# Editing a minibinder against a Pseudomonadota oxidoreductase

The target is an oxidoreductase from Pseudomonadota, possibly a single domain of it.

Target sequence: MEGKVAIVTGSATGVGAATAVLLAKKGCNVVINYTRSEEEAISTSKLVEEQNVECIVVKANVAIDQECKAMVQAAIDKWGRIDYLVNNAGKTKFNPFQNLEDYLLKIF

Starting binder, 65 residues: GEINVKVLSKKSSIEELAEKIVKFLDMFPEQEISISEDEDKPDTYTVKGKVENEEILKEFKEIFS

Here is the predicted structure of the unmutated complex.
């Protein structure tokens, strides 16, 4: 995964944070995403950076298409690519997948 | 075509689930994984993937079963 780029939504805590750190251990650069848990997102980003990879922290509600596009654009602006999407911020209800996924399909 | 596969993870630790996610993504670049906690079973996770062929589907099932 060295030099690749992942977006992990809802990655301030829990499964998202664990996934982000593990991706970083594999050499992946990571977008950390949060809606409310800024302090935890910053803490997770430091754990990611300790793996000698790059990280950005993005506040975005993935149910809002404009915020998803801005998050994807931030990753493209920094690294020029997106290789993995871990959609963890979504609930079992169906809106967040479609917004972020549609945008990523346009890029790839 | 795209195939959406719902896989119920048993009482896996957060770390074990994260390891499975990363293993799958390492095998199949450009894949999306979606995770949600089951509201009725709070220690159970649903993992969804966009699976485009039978090889990817087989590995998805093996990893997340």

All structures here are modeled, and the effects on binding are estimates that no experiment has tested.

## 1. D26I

Asp26, in the binder's first helix, lies against target Met1. Of the parent and the D26I design, the parent is the better predicted binder. Ile26 still touches Met1, while binder Ser34 loses contact with target Phe97. A hydrophobic side chain gains no new partner here, and the acid may better suit the nearby target Lys26.

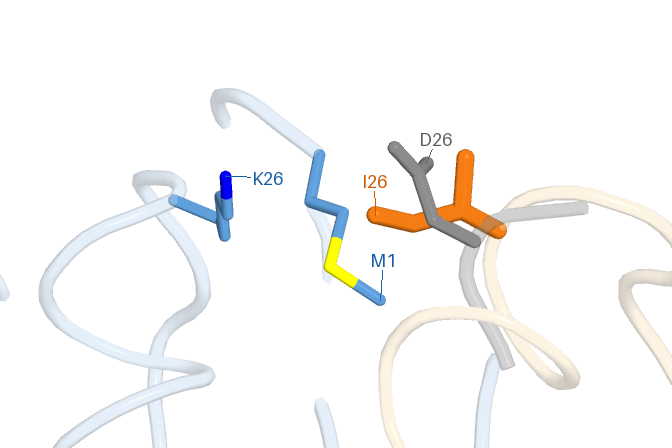
D26I near target Met1 and Lys26, with the old side chain gray, the new one orange and target residues blue. These views use one predicted model apiece and draw its polar contacts as dashes; the text counts only contacts that most of the models share.

## 2. I14R + I21M + K48R

In the binder's first helix, Ile14 rests on target Gly14 and Val15, and Ile21 on target Val86. Lys48, in the third strand, has no lasting target contact. Grafting these edits onto the parent loosens its predicted grip. The binder shifts: Arg14 keeps the same partners, Met21 trades Val86 for target Thr19, and Arg48 remains unengaged. Losing the hydrophobic contact with Val86 may matter, but the edits cannot be separated.

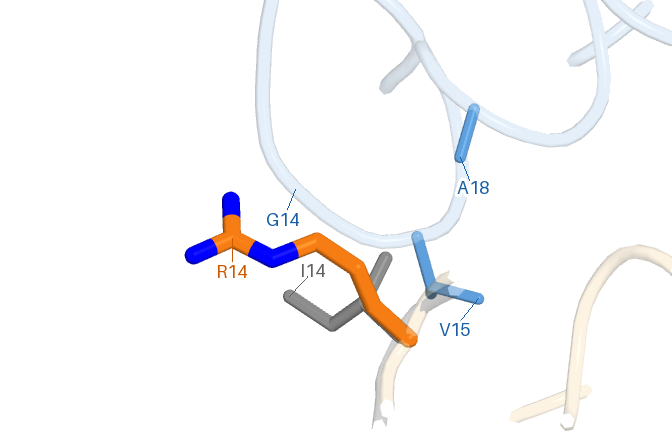
I14R beside target Gly14, Val15 and Ala18.

## 3. E2Q

Glu2 sits in a loop at the binder's N-terminus, without a persistent target contact. E2Q leaves the modeled hold tighter than the parent's. Gln2 only grazes target Gln98. Binder Glu32 no longer sits close to the like-charged target Glu101, although binder Lys50 loses its salt bridge to that residue and Ser34 leaves target Phe97. Less negative charge near Glu101 could explain the gain. This design becomes the parent.

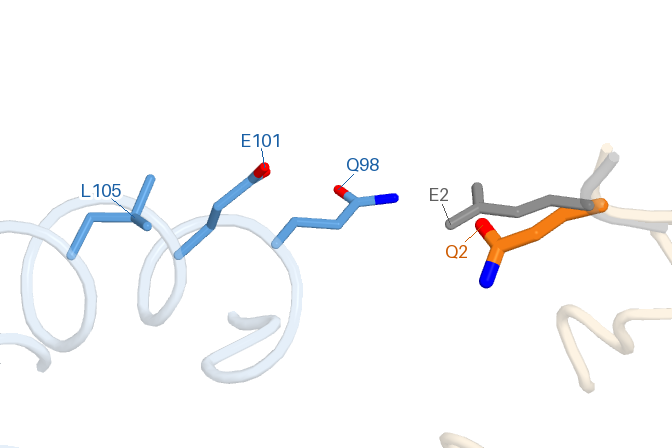
E2Q with target Gln98, Glu101 and Leu105.

## 4. S34D

Ser34, in the binder's second strand, brushes target Asn87 and Thr92. The S34D change decreases predicted affinity. Asp34 settles against Asn87 and the Lys50 salt bridge to target Glu101 returns, but binder Glu32 loses its hydrogen bond to Asn87. The two neighboring acids may compete for one amide.

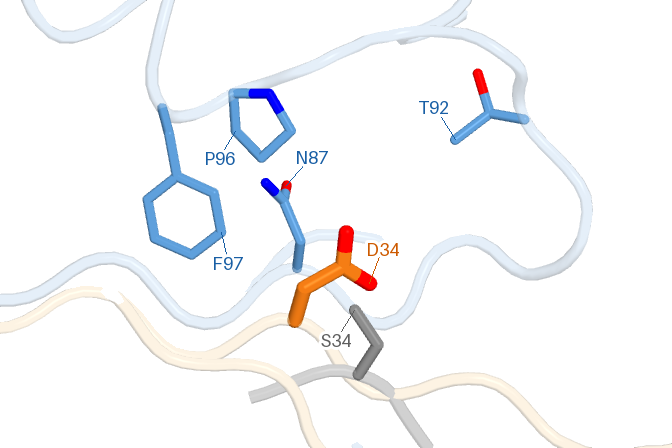
S34D among target Asn87, Thr92, Pro96 and Phe97.

## 5. L25I + Q31L

Binder Leu25, in the first helix, leans on target Tyr84, while Gln31, in the second strand, lightly touches target Leu85. This design is predicted to bind less strongly than the parent. The binder moves, Ile25 reaches target Met1 as well as Tyr84, and Leu31 finds no stable partner. Binder Glu32 again loses its hydrogen bond to target Asn87. Either edit could have disturbed the fit.

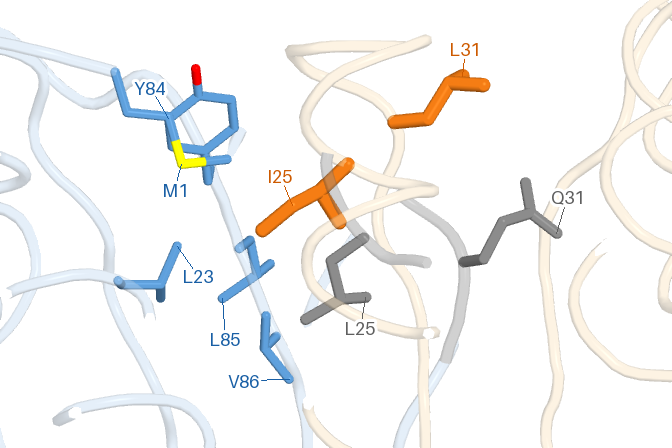
L25I + Q31L with target Met1, Leu23, Tyr84, Leu85 and Val86.

## 6. F28L + P29D + S34D

In the loop after the binder's first helix, Phe28 has no regular target partner and Pro29 rests on target Tyr84. Ser34 skims target Asn87 and Thr92. Together, the edits are predicted to enhance affinity over the parent.

Leu28 and Leu25 now make backbone hydrogen bonds to Tyr84. Asp29 forms a backbone hydrogen bond and a salt bridge with target Lys4, and Asp34 hydrogen-bonds to Asn87. Binder Asp26 also pairs with target Lys26, while Glu30 swaps its backbone bond to target Asp83 for a packing contact. Replacing proline may free the loop while placing an acid beside a lysine. Since S34D alone was unfavorable, the loop edits probably matter, though neither is isolated. All three carry forward into the new parent.

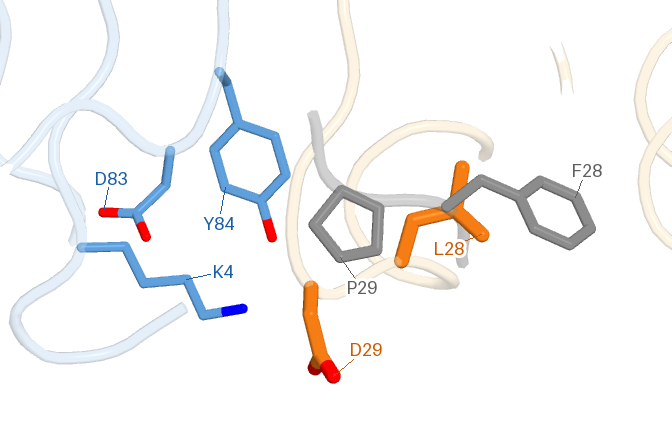
P29D + F28L beside target Lys4, Asp83 and Tyr84.

## 7. E19Y + I21M + L25V

Along the binder's first helix, Glu19 touches target Leu22, Ile21 meets Thr19 and Val86, and Leu25 both rests on and hydrogen-bonds to Tyr84. Between this design and the parent, the parent is by far the better predicted binder. The design has no reliable placement on the target, so its contacts cannot be read. Reshaping three positions on the binding helix may be too disruptive.

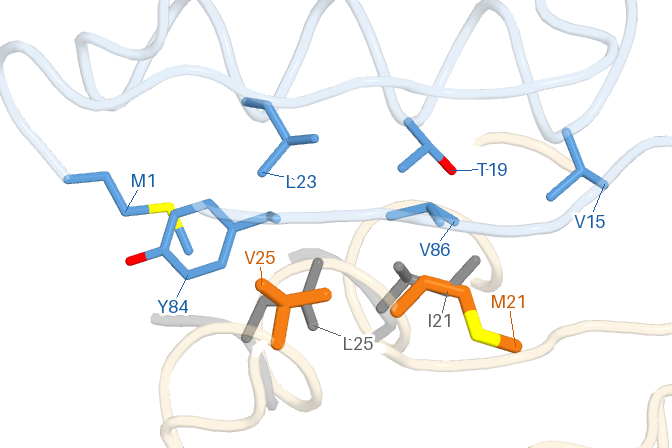
L25V + I21M with target Thr19, Leu23, Tyr84 and Val86.

## 8. I14D + L25I + K50P

Binder Ile14 covers target Gly14 and Val15, Leu25 engages target Tyr84, and Lys50, in the third strand, just reaches target Gln98. Adding these edits greatly loosens the parent's predicted grip. No dependable binding arrangement emerges. Proline lacks a backbone NH and could disrupt the strand, but this design cannot single out a cause.

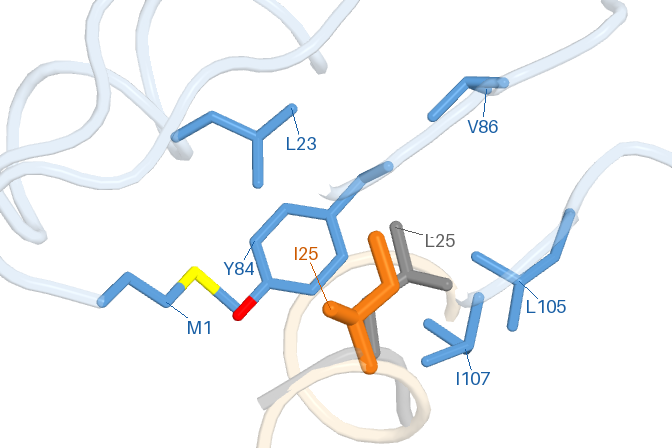
L25I near target Met1, Leu23, Tyr84 and Val86.

## 9. Q31L

In the parent, binder Gln31 makes backbone-to-backbone hydrogen bonds with target Asp83 and Leu85. Q31L leaves the computed hold far looser. The binder's position becomes uncertain. Leucine can offer the same backbone bonds, so those contacts do not explain the loss; a polar side chain may better suit the surroundings of Asp83.

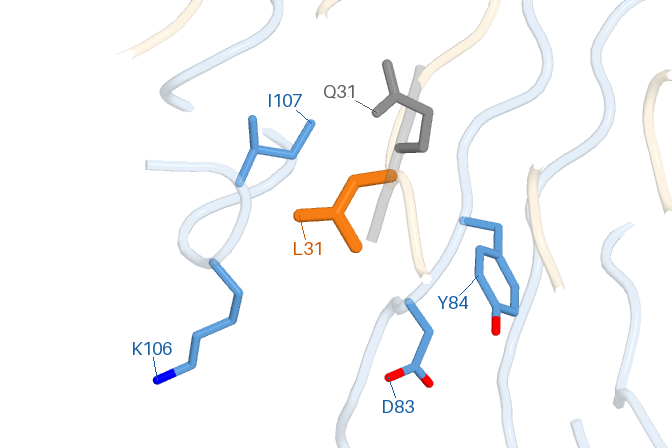
Q31L with target Asp83, Tyr84, Lys106 and Ile107.

## 10. L25I

Binder Leu25 lies on target Tyr84 and hydrogen-bonds to it through the backbone. On its own, L25I sharply decreases predicted affinity relative to the parent. Ile25 touches target Met1, Leu23 and Tyr84, but the hydrogen bond is gone. Isoleucine, like valine, branches next to the backbone and may distort the end of the helix. Extra hydrophobic contacts evidently do not compensate.

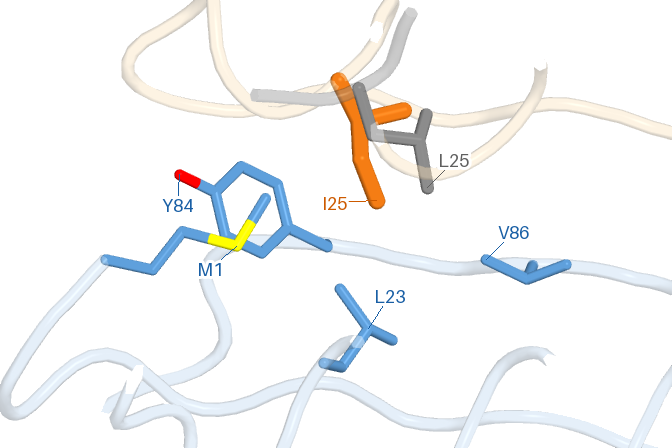
L25I among target Met1, Leu23, Tyr84 and Val86.

## 11. L25I + I35V

The edit at Leu25, beside target Tyr84, is paired with one at binder Ile35, whose backbone bonds to that of target Asn87. This design is expected to bind much less strongly than the parent. Val35 keeps the strand pairing, but the binder shifts, Ile25 lacks the Tyr84 hydrogen bond, and binder Glu30 leaves target Asp83. L25I could account for the loss, leaving the effect of I35V unresolved.

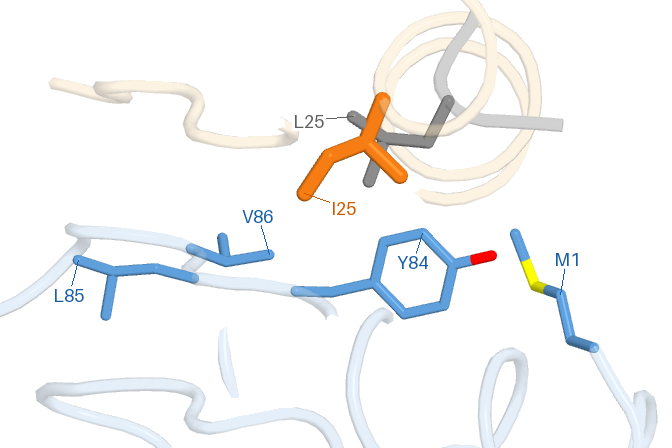
L25I near target Tyr84, Leu85 and Val86, with the old binder laid onto the new pose.

## 12. A18L + E19M + L28H

Binder Ala18 fits against target Ala18 and Thr19, binder Glu19 touches target Leu22, and the backbone of Leu28 bonds to target Tyr84. Compared with the parent, these edits are predicted to reduce affinity greatly. Leu18 now meets target Ala18 and Leu22, Met19 hardly reaches Leu22, and His28 keeps the backbone bond. As the binder moves, Ile14, Leu17 and Ile21 lose target Gly14, Val15 and Val86, respectively, despite new contacts from Asp26 and Ile35. The bulkier Leu18 may wedge the helices apart, though it is not tested alone.

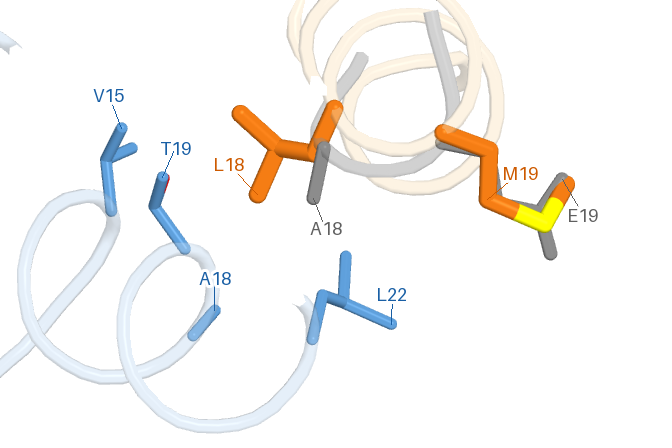
A18L + E19M facing target Ala18, Thr19 and Leu22, with the old binder laid onto the new pose.

## 13. L17I

Leu17, in the binder's first helix, sits against target Val15. Of the two, the parent is a much better predicted binder than the L17I design. Ile17 retains Val15, but the binder repositions: its Ala18 loses target Thr19, Ile21 loses target Val86, and Leu25 loses the hydrogen bond to target Tyr84. The second strand gains some contacts. Moving the side chain's branch point seems enough to unseat the helix.

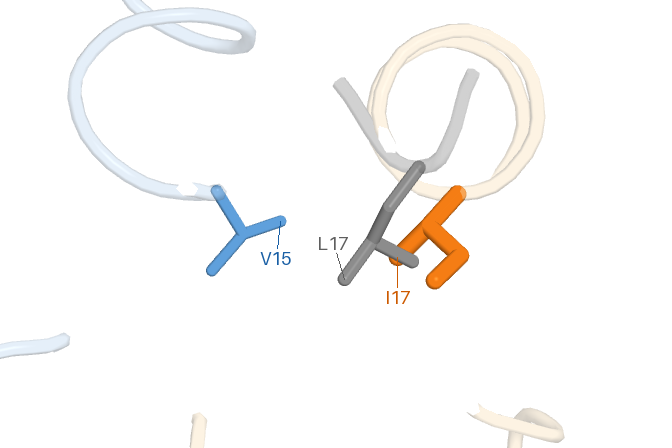
L17I against target Val15.

## 14. V22A

Val22, in the binder's first helix, contacts target Met1, Leu22 and Leu23. Grafting V22A onto the parent leaves its predicted grip about the same. Ala22 only skims those residues and target Lys26, while binder Leu25 picks up Leu23 and Asp26 presses against Lys26. These neighbors, and alanine's preference for helices, may offset the lost bulk. The parent stays unchanged.

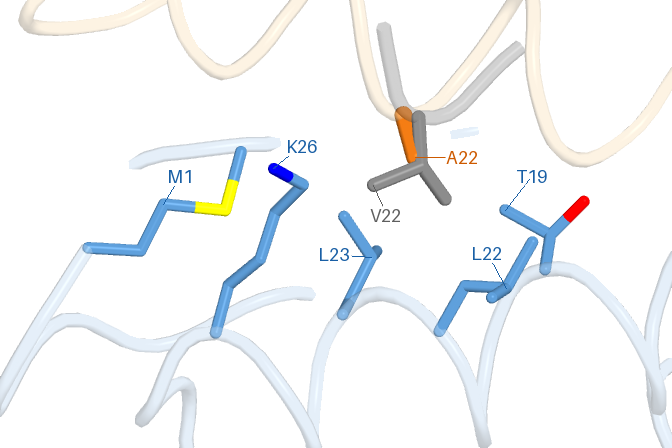
V22A with target Met1, Leu22, Leu23 and Lys26.

## 15. L28A + E32N + I35V

Binder Leu28 and Ile35 make backbone bonds to target Tyr84 and Asn87, respectively. Glu32, in the second strand, lies across target Leu85 and Phe97 and hydrogen-bonds to Asn87. The edits leave the modeled hold far looser than the parent's. The binder cannot be placed with confidence. All three side chains shrink, which may weaken support for the loop and strand, but their separate effects are unknown.

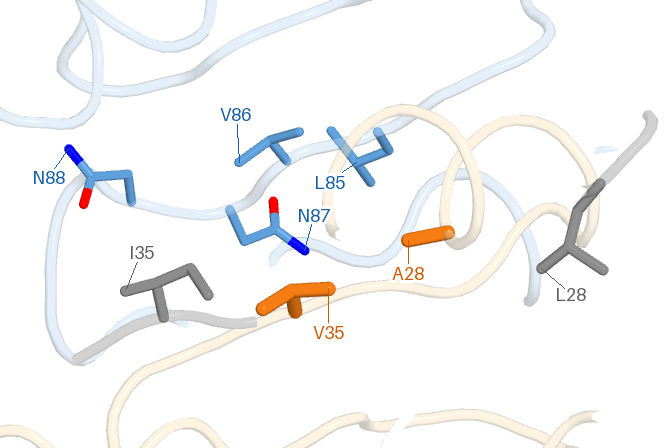
I35V + L28A near target Leu85, Val86 and Asn87, with the variant laid onto the earlier design's pose.

## 16. Q31L + I35V

Both positions lie in the binder's second strand, where Gln31 pairs with the backbone of target Asp83 and Leu85, and Ile35 with that of Asn87. The combined change greatly decreases predicted affinity. All these backbone bonds survive, so the contacts offer no explanation. Q31L alone was similarly unfavorable and may be sufficient here.

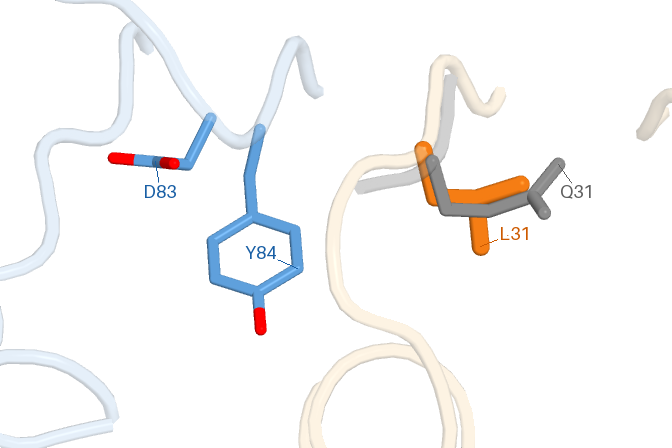
Q31L beside target Asp83 and Tyr84, with the old binder laid onto the new pose.

## 17. Q2M + I14D

Binder Gln2 has no lasting target contact in the parent, and Ile14 rests on target Gly14 and Val15. This design is predicted to bind more strongly than the parent. Met2 stays unengaged and Asp14 keeps the same partners, so the contacts do not account for the gain. Aspartate near the start of a helix can stabilize it, but neither edit is isolated. Both carry forward.

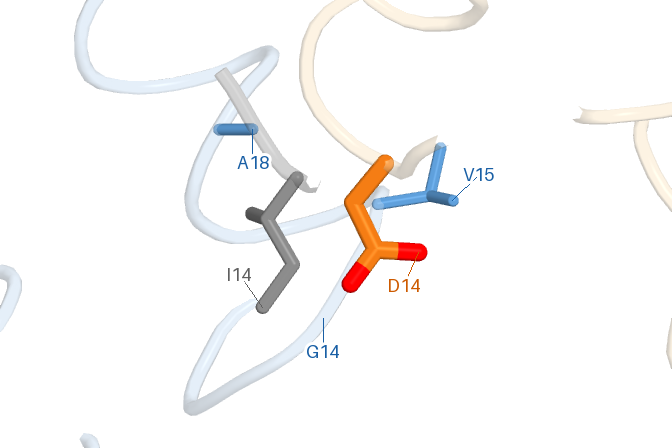
I14D beside target Gly14, Val15 and Ala18.

## What this target wants from a binder

Design 17 is the best overall, carrying E2M + I14D + F28L + P29D + S34D relative to the start. Its interface is modeled with confidence, and its predicted binding is far better than the starting design's.

Final sequence: GMINVKVLSKKSSDEELAEKIVKFLDMLDEQEIDISEDEDKPDTYTVKGKVENEEILKEFKEIFS

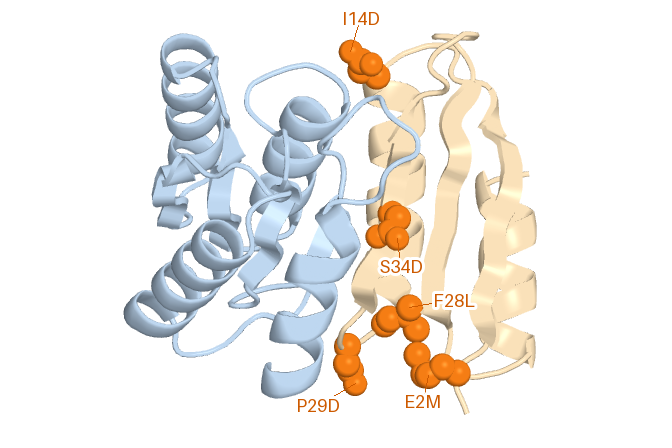
The whole final complex, with the target pale blue, the binder pale orange and side chains that differ from the start as orange spheres.

The predictions favor a binder helix packed against the target, joined by a loop to a strand that pairs with the target's backbone. In the helix, they favor leucine at 17 against target Val15 and at 25 against Tyr84. Small Ala18 facing target Ala18 and Thr19, and hydrophobic Ile21 on Val86, also appear worth keeping, though both were changed only in combinations. Position 22 accepts valine or alanine, and position 14 need not be hydrophobic.

In and around the loop, the favored designs place acids at 26 and 29 opposite target Lys26 and Lys4, with the backbones of 25 and 28 bonded to Tyr84. Binder residues 31, 33 and 35 pair with target Asp83, Leu85 and Asn87. Glutamine is preferred to leucine at 31. Glu32 and Asp34 lie against target Phe97, and Lys50 forms a salt bridge with target Glu101.

The predictions argue against isoleucine at 17, 25 or 26, leucine at 31, glutamate at 2, and Asp34 without the accompanying loop edits. Even a conservative hydrophobic swap can cost predicted affinity when its shape moves the helix or loop out of place.